# Minibinder replacements against a NIPSNAP domain-containing protein

The target is a NIPSNAP domain-containing protein from Actinomycetes.

Target sequence: MFYEIRRYRTWPGMRDEWVEYMEGTVIPYMTGHGMAVVASLIDAEDPDGYLTMRRFASEAQHERVYAAVYETDRWKNEIYPMVEKLLDLDAVTVTRAAPTPHSPQP

Starting binder sequence: VKPSRRELRRLFREFRRAYRRYQRAHEAGDEAEMERQAKIGHRAKRRIEAAPEEEAERVGEEFGLGPDRLIEQAREIFARLV

In silico complex, binder last:
């Protein structure tokens, strides 16, 4: 089991719109395809900063979920174009993390 | 800042190279390399978009990257940036 911690930056002034789109469309779409999205967070210091977390049971499950999410017409033709308008995709970072033995598990 | 025609050719070569490297990384299961190459390709495409559309299309055809193919390849590899 591992997590992906993703830090995004929106274009200036777009964070409220991004959060609304992320929570209203992207997260339901991702969870509907089997992705465990476990956090939707705004950066307390950067007004354009946003964080999300995903949980995966294994590398094999990660690959299956990623194919199911990203290889659809809806992602390619509807969701990704909207994401590109809202996020600065050059500023994305991804940290892979394993839980400690006593970590609370969201 | 708009790229020159010479810079446009460099940017299209860079995008094509990033796409091929992304595909090899995908076949190898190398997710870190996939992300690295997707970022390189994304930066190149953003710079290409700063050029006049007609000039970018003309130069892109020299690399087999007309508008439809560029969009198709970009959507394939940039998905993992989100």
């Amino acid at each position: 089991m591992f997590y992906e911690i993703r830090r995004y930056r929106t274009w200036p002034g777009m964070r409220d719109e991004w959060v609304e789109y992320m929570e209203g469309t992207v997260i339901p779409y991702m969870t509907g395809h089997g992705m465990a999205v476990v956090a939707s967070l705004i950066d307390a210091e950067d007004p354009d900063g946003y964080l999300t977390m995903r949980r995966f049971a294994s590398e094999a499950q990660h690959e299956r979920v990623y194919a199911a999410v990203y290889e659809t017409d809806r992602w390619k033709n509807e969701i990704y174009p909207m994401v590109e308008k809202l996020l600065d995709l050059d500023a994305v970072t991804v940290t892979r993390a394993a839980p400690t033995p006593h970590s609370p598990q969201p | 800042v708009k790229p020159s025609r010479r810079e446009l050719r460099r940017l299209f070569r860079e995008f094509r190279r990033a796409y091929r490297r992304y595909q090899r990384a995908h076949e190898a299961g190398d997710e870190a390399e996939m992300e690295r190459q997707a970022k390189i390709g994304h930066r190149a495409k953003r710079r290409i978009e700063a050029a006049p559309e007609e000039e970018a299309e003309r130069v892109g055809e020299e690399f087999g990257l007309g508008p439809d193919r560029l969009i198709e390849q970009a959507r394939e590899i940039f998905a993992r940036l989100v």

All structures and binding outcomes here are computed predictions, not measurements.

## 1. V82W

Problem: What happens when Val82, the binder's C-terminal residue, becomes a bulky tryptophan?

Solution: Predicted binding is about the same, so the starting design remains the current lead. Val82 nestles against target Trp75, Val83 and Leu89, while its backbone hydrogen bonds to target Arg6, Arg54 and Tyr70. The mutant cannot be placed reliably, so contacts do not explain the tie.

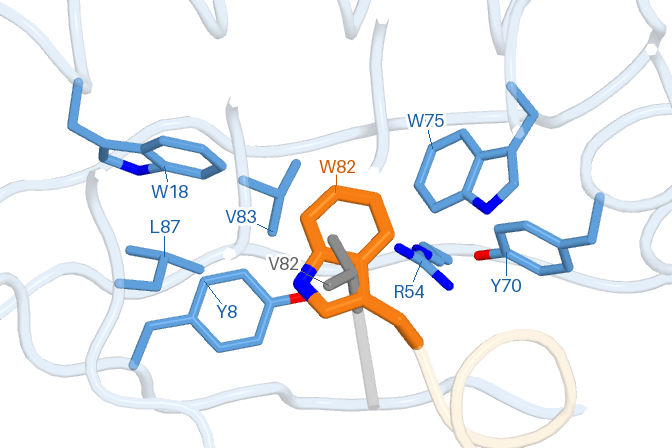
V82W, with the old side chain in gray, the new one in orange and target residues, including Trp75 and Val83, in blue. Only one of the repeated predictions is pictured each time, with dashes for its possible hydrogen bonds; the text follows the consensus of the predictions, so the two can differ.

## 2. H42W

Problem: How does tryptophan compare with histidine at position 42, in the binder's second helix?

Solution: The modelled interaction gets stronger, and this mutant becomes the current lead. His42 touches target Leu89 and hydrogen bonds to target Asp90. Trp42 lies against both and also reaches target Trp11, while binder Leu81 gains a backbone hydrogen bond to target Arg6. The broader ring probably buries enough surface to outweigh the losses, which include binder Arg46's salt bridges to target Asp88 and Asp90.

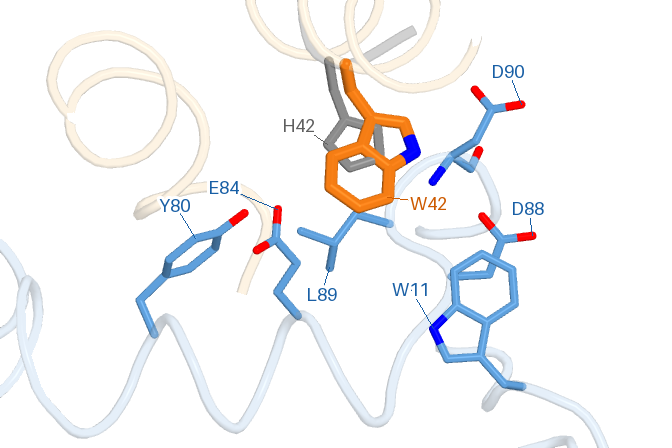
H42W beside target Trp11, Asp88, Leu89 and Asp90.

## 3. R75P

Problem: What does proline do in place of Arg75, in the binder's fourth helix?

Solution: Predicted binding is far stronger, and R75P joins H42W in the current lead. Arg75 only grazes target Lys76. Pro75 rests against target Lys76 and Tyr80, and its backbone hydrogen bonds to target Trp75. Binder Ala74 now meets target Tyr80, binder Phe78 meets target Leu89, and binder Trp42 hydrogen bonds to target Asp88. The compact, rigid ring may let the helix settle closer.

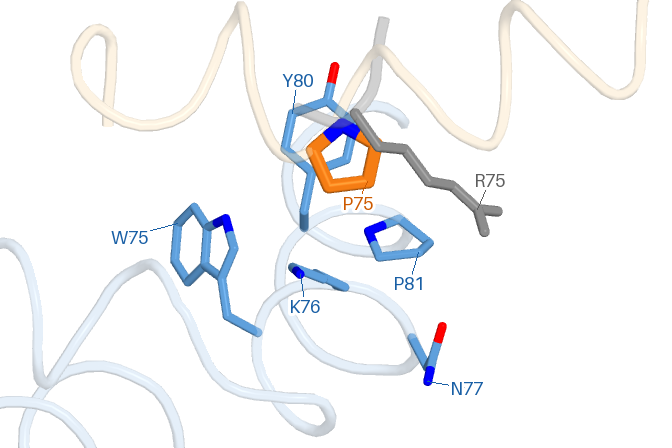
R75P near target Trp75, Lys76 and Tyr80.

## 4. V82I

Problem: Isoleucine is one carbon larger than valine. Does that matter at binder position 82?

Solution: The modelled interaction gets weaker, so valine stays. Ile82 still touches target Trp75, Val83 and Leu89 and adds Tyr80, but its backbone trades a hydrogen bond with target Arg6 for one with target Tyr70. The extra bulk may nudge the chain end out of position.

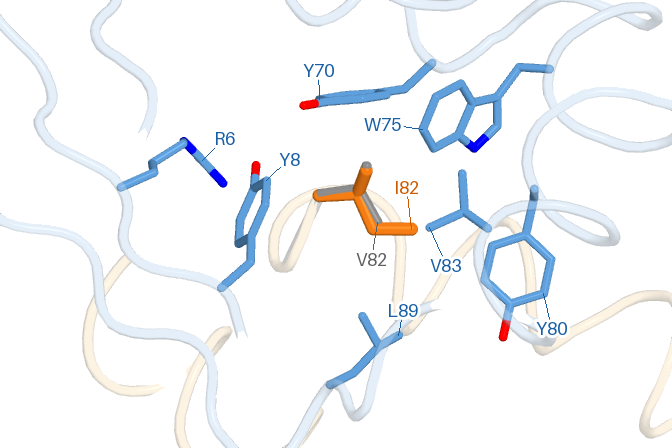
V82I among target Arg6, Tyr70, Trp75, Tyr80, Val83 and Leu89.

## 5. W42R+P75R+I77A

Problem: What follows when binder Trp42 and Pro75 become arginine, and Ile77, in the fourth helix, becomes alanine?

Solution: Predicted binding is far weaker, and none of these replacements is kept. The mutant has no dependable placement. Ile77 makes no lasting target contact, so removing the rings of Trp42 and Pro75 from the interface is the likelier cause, but this mutant cannot separate the effects.

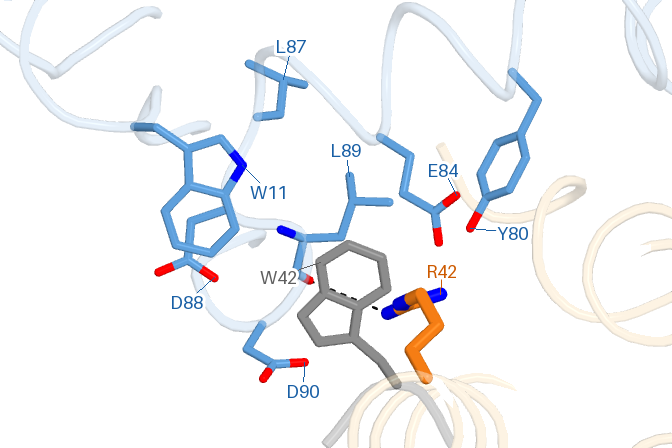
W42R with target Trp11, Glu84, Asp88, Leu89 and Asp90.

## 6. L81M

Problem: How does methionine fare in place of Leu81, near the end of the binder's fourth helix?

Solution: The modelled interaction gets much weaker, and leucine is retained. Either side chain touches target Leu89, but other contacts shift. Binder Trp42 loses its hydrogen bond to target Asp88, binder Phe78 leaves target Leu89, and binder Ala79 leaves target Trp75. Branched leucine may seat the binder in a way that flexible methionine cannot.

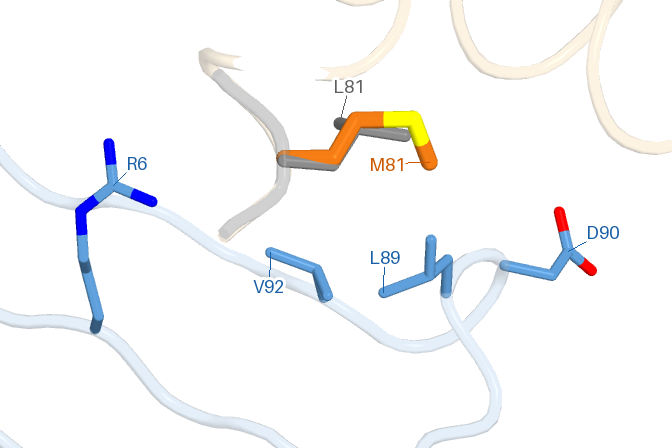
L81M near target Arg6, Leu89, Asp90 and Val92.

## 7. V82F

Problem: What is the effect of phenylalanine at the binder's C terminus?

Solution: Predicted binding is much weaker, so Val82 remains. Phe82 reaches further into the target, touching Tyr8, Trp18, Met22, Val26, Met30 and Leu87, though no longer Leu89. Meanwhile binder Glu31 loses its salt bridge to target Arg96, and binder Trp42 its hydrogen bond to target Asp88. Accommodating the ring may displace the rest of the binder, so richer local contact can mislead.

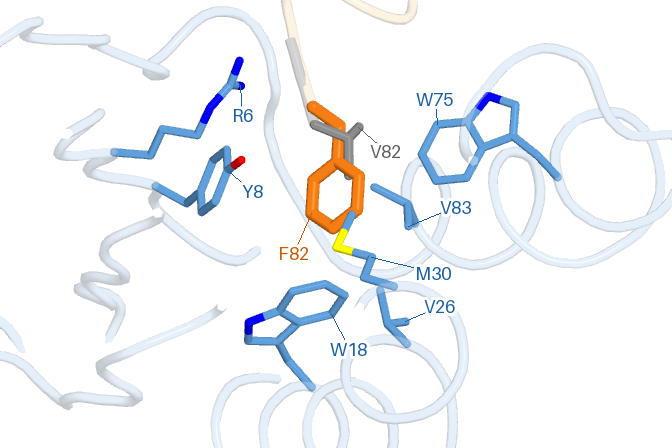
V82F among target Tyr8, Trp18, Val26, Met30 and Trp75.

## 8. L81S

Problem: What if binder Leu81 becomes a small, polar serine?

Solution: The modelled interaction weakens sharply, and the current lead stands. Leu81 lies against target Leu89, a hydrophobic contact that serine would probably struggle to maintain. The mutant's position is too uncertain to confirm this.

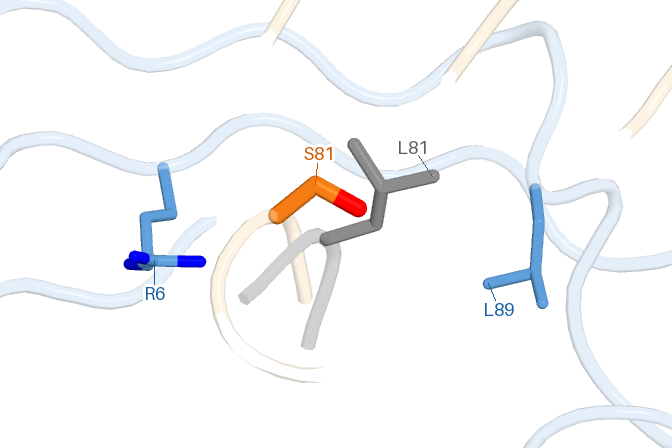
L81S beside target Arg6 and Leu89.

## 9. K39R

Problem: Arginine keeps the positive charge of Lys39, in the binder's second helix. How do the two compare?

Solution: With arginine, predicted binding is weaker, so lysine is kept. Lys39 hydrogen bonds to the target backbone at Asp90 and Val92. Arg39 retains only the Val92 bond, and binder Phe78 loses touch with target Leu89. Lysine's compact amino group seems to fit this stretch of backbone better than arginine's broad, flat tip.

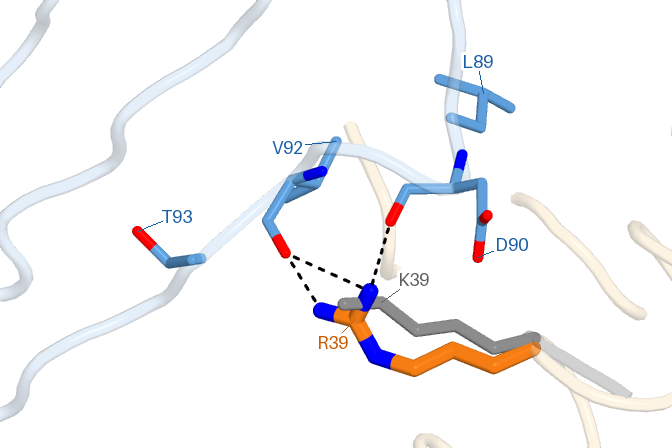
K39R alongside target Leu89, Asp90, Val92 and Thr93.

## 10. K39H

Problem: What does histidine do at the same binder position?

Solution: It makes the modelled interaction far weaker and is not adopted. His39 leans on target Asp90 but makes none of lysine's hydrogen bonds to the backbone, and binder Ala79 parts from target Trp75. Shorter and mostly uncharged, histidine probably lacks the reach that arginine partly preserves.

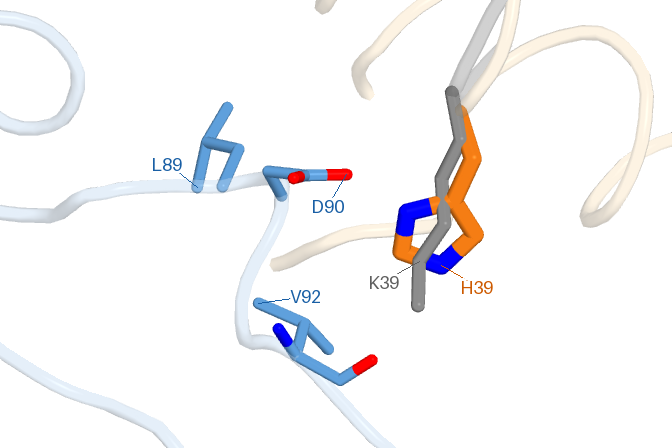
K39H near target Leu89, Asp90 and Val92.

## 11. P75S

Problem: How does the design respond when binder Pro75 becomes serine?

Solution: Predicted binding is far weaker, and proline stays. Ser75 still touches target Lys76 and Tyr80, but the backbone hydrogen bond to target Trp75 disappears. Binder Ala79 and Arg80 also lose contact with target Trp75 and Tyr70, respectively. Together with the arginine result, this suggests that proline contributes rigidity and shape as well as small size.

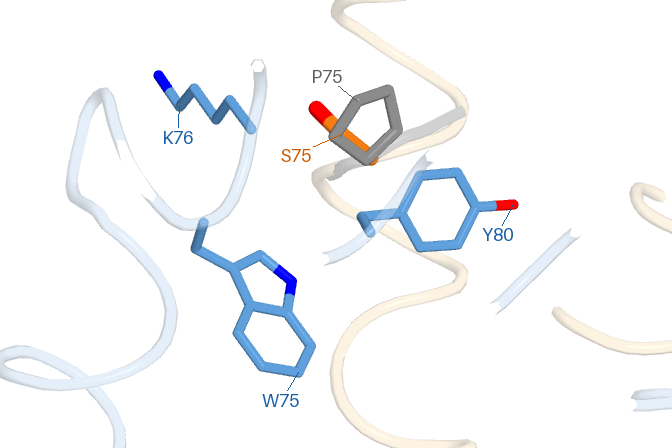
P75S beside target Trp75, Lys76 and Tyr80.

## 12. E31K

Problem: What comes of reversing the charge of Glu31, in the binder's second helix?

Solution: The modelled interaction gets much weaker, so glutamate remains. Glu31 forms a salt bridge with target Arg96, despite lying near the like-charged target Glu59. Lys31 pairs with target Glu59 and Glu63 but faces the positive Arg96. Further away, binder Trp42 and Pro75 lose their hydrogen bonds. The new charge pattern may pull the binder out of alignment.

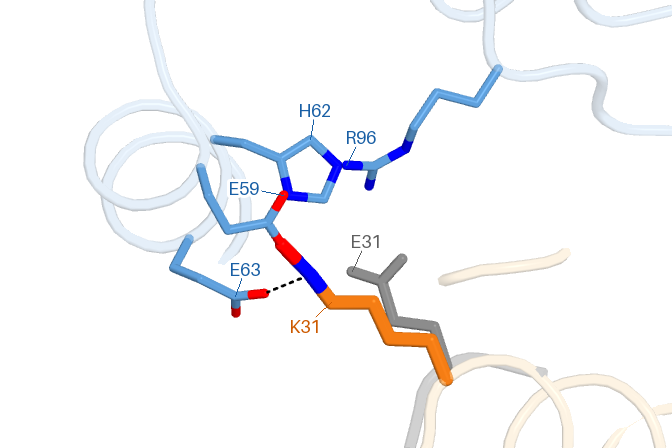
E31K with target Glu59, His62, Glu63 and Arg96.

## 13. W42R

Problem: What happens when binder Trp42 becomes arginine with no other replacement?

Solution: Predicted binding is far weaker, and tryptophan is retained. Trp42 spreads across target Trp11, Glu84, Asp88, Leu89 and Asp90, whereas the mutant has no trustworthy placement. Although this patch is acidic, positive charge apparently cannot substitute for the broad ring. W42R alone could therefore account for the outcome of mutant 5, though its companions may also contribute.

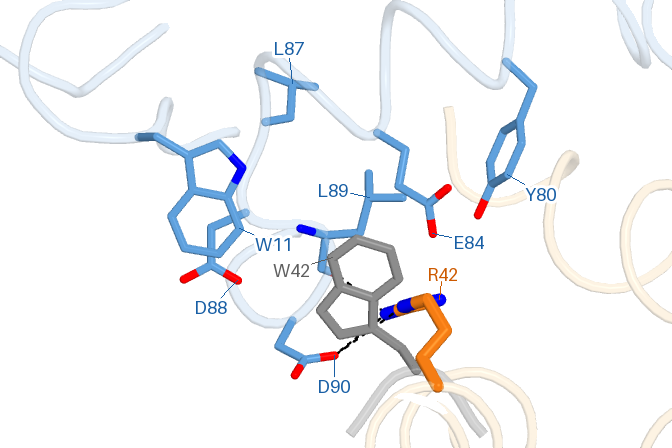
W42R amid target Trp11, Glu84, Asp88, Leu89 and Asp90.

## 14. A79P

Problem: How does another proline in the binder's fourth helix fare, this time replacing Ala79?

Solution: The modelled interaction weakens greatly, leaving the current lead unchanged. Ala79 tucks against target Tyr70 and Trp75, but the mutant's contacts cannot be assigned with confidence. Proline lacks the backbone hydrogen needed within a helix, so it may distort this later turn even though it suits position 75.

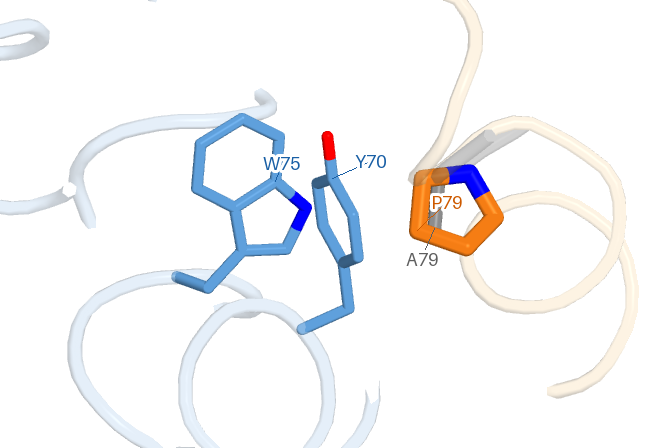
A79P next to target Tyr70 and Trp75.

## 15. K2R+E35Q+Q73V

Problem: What results from combining K2R in the binder's N-terminal loop, E35Q in its second helix and Q73V in its fourth?

Solution: Predicted binding is stronger, and all three replacements enter the current lead. Glu35 only brushes target Val92, whereas Gln35 rests against target Val94. Binder positions 2 and 73 have no persistent target contact before or after. Neutral glutamine may suit the hydrophobic valines better than a charged side chain, but no replacement can be credited individually.

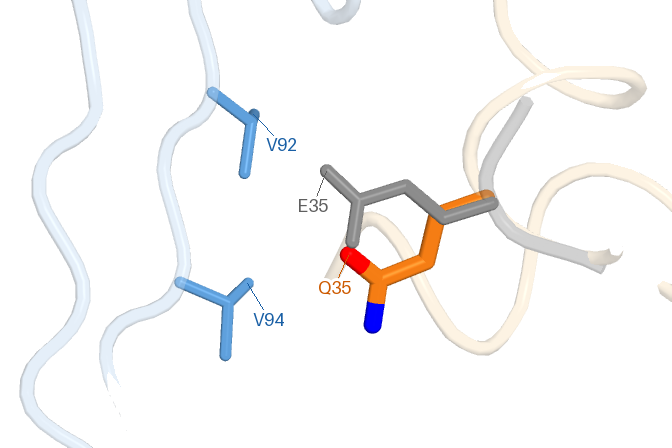
E35Q near target Val92 and Val94.

## 16. E14R+H26R+A32R

Problem: What if arginine replaces Glu14 and His26 in the binder's first helix and Ala32 in its second?

Solution: The modelled interaction is essentially unchanged, and the replacements are not carried forward. None of these positions steadily engages the target in either design, which probably explains why so much added positive charge matters so little.

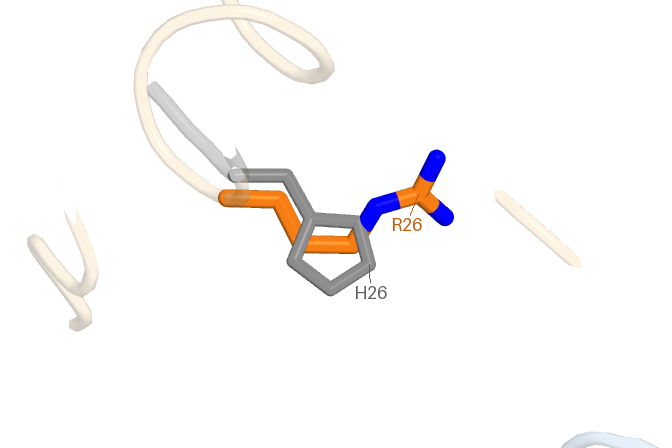
H26R, with no target residue close enough to be drawn.

## 17. A79I

Problem: How does a larger, branched isoleucine compare with binder Ala79?

Solution: Predicted binding is much weaker, so alanine stays. Ile79 keeps the contacts with target Tyr70 and Trp75, adds Lys76, and makes a backbone hydrogen bond to Trp75. However, binder Glu31 loses its salt bridge to target Arg96, and binder Lys39 its hydrogen bond to the backbone of target Asp90. The larger side chain may act as a wedge that shifts the second helix.

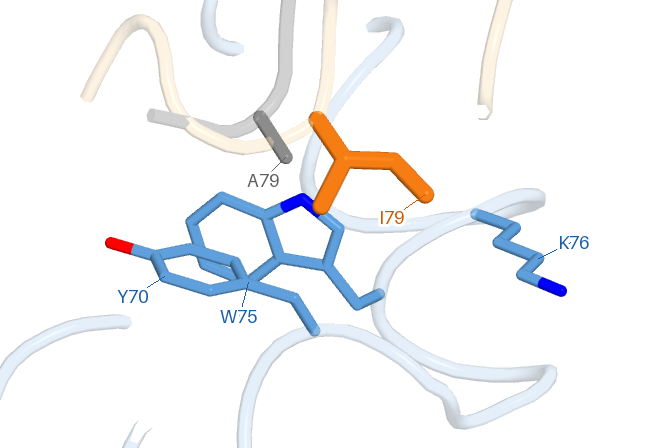
A79I beside target Tyr70, Trp75 and Lys76.

## The resulting design

The best design carries K2R+E35Q+H42W+Q73V+R75P. Its predicted binding is far stronger than that of the start, and its interface is modelled with confidence.

Final binder sequence: VRPSRRELRRLFREFRRAYRRYQRAHEAGDEAEMQRQAKIGWRAKRRIEAAPEEEAERVGEEFGLGPDRLIEVAPEIFARLV

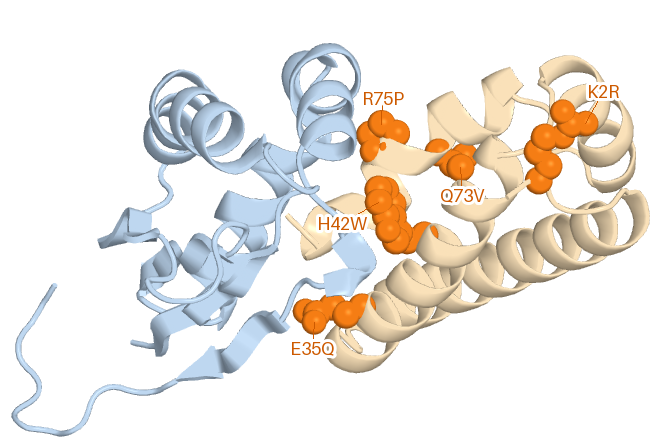
The whole final complex, with the target pale blue, the binder pale orange and side chains that differ from the start as orange spheres.

## What this target wants from a binder

The binder's second and fourth helices and its C terminus carry the modelled interface. On the second helix, the predictions favor a broad aromatic tryptophan at 42, covering target Trp11 and Leu89, a lysine at 39 that reaches the target backbone at Asp90 and Val92, and an acidic glutamate at 31 opposite target Arg96. Glutamine at binder position 35 is supported only as part of a combination.

On the fourth helix and terminus, they favor closely fitting nonpolar residues: proline at 75 against target Lys76 and Tyr80, small alanine at 79 against target Tyr70 and Trp75, leucine at 81 against target Leu89, and valine at 82, whose backbone engages target Arg6, Tyr8 and Arg54.

The predictions argue against arginine at binder position 42, charge reversal at 31, proline or added bulk at 79, and serine at 75 or 81. Enlarging residue 82 brings no predicted gain, and even the conservative K39R, L81M and V82I weaken the modelled interaction. Several mutants gain contacts locally while losing them elsewhere, so each replacement is best judged across the whole interface.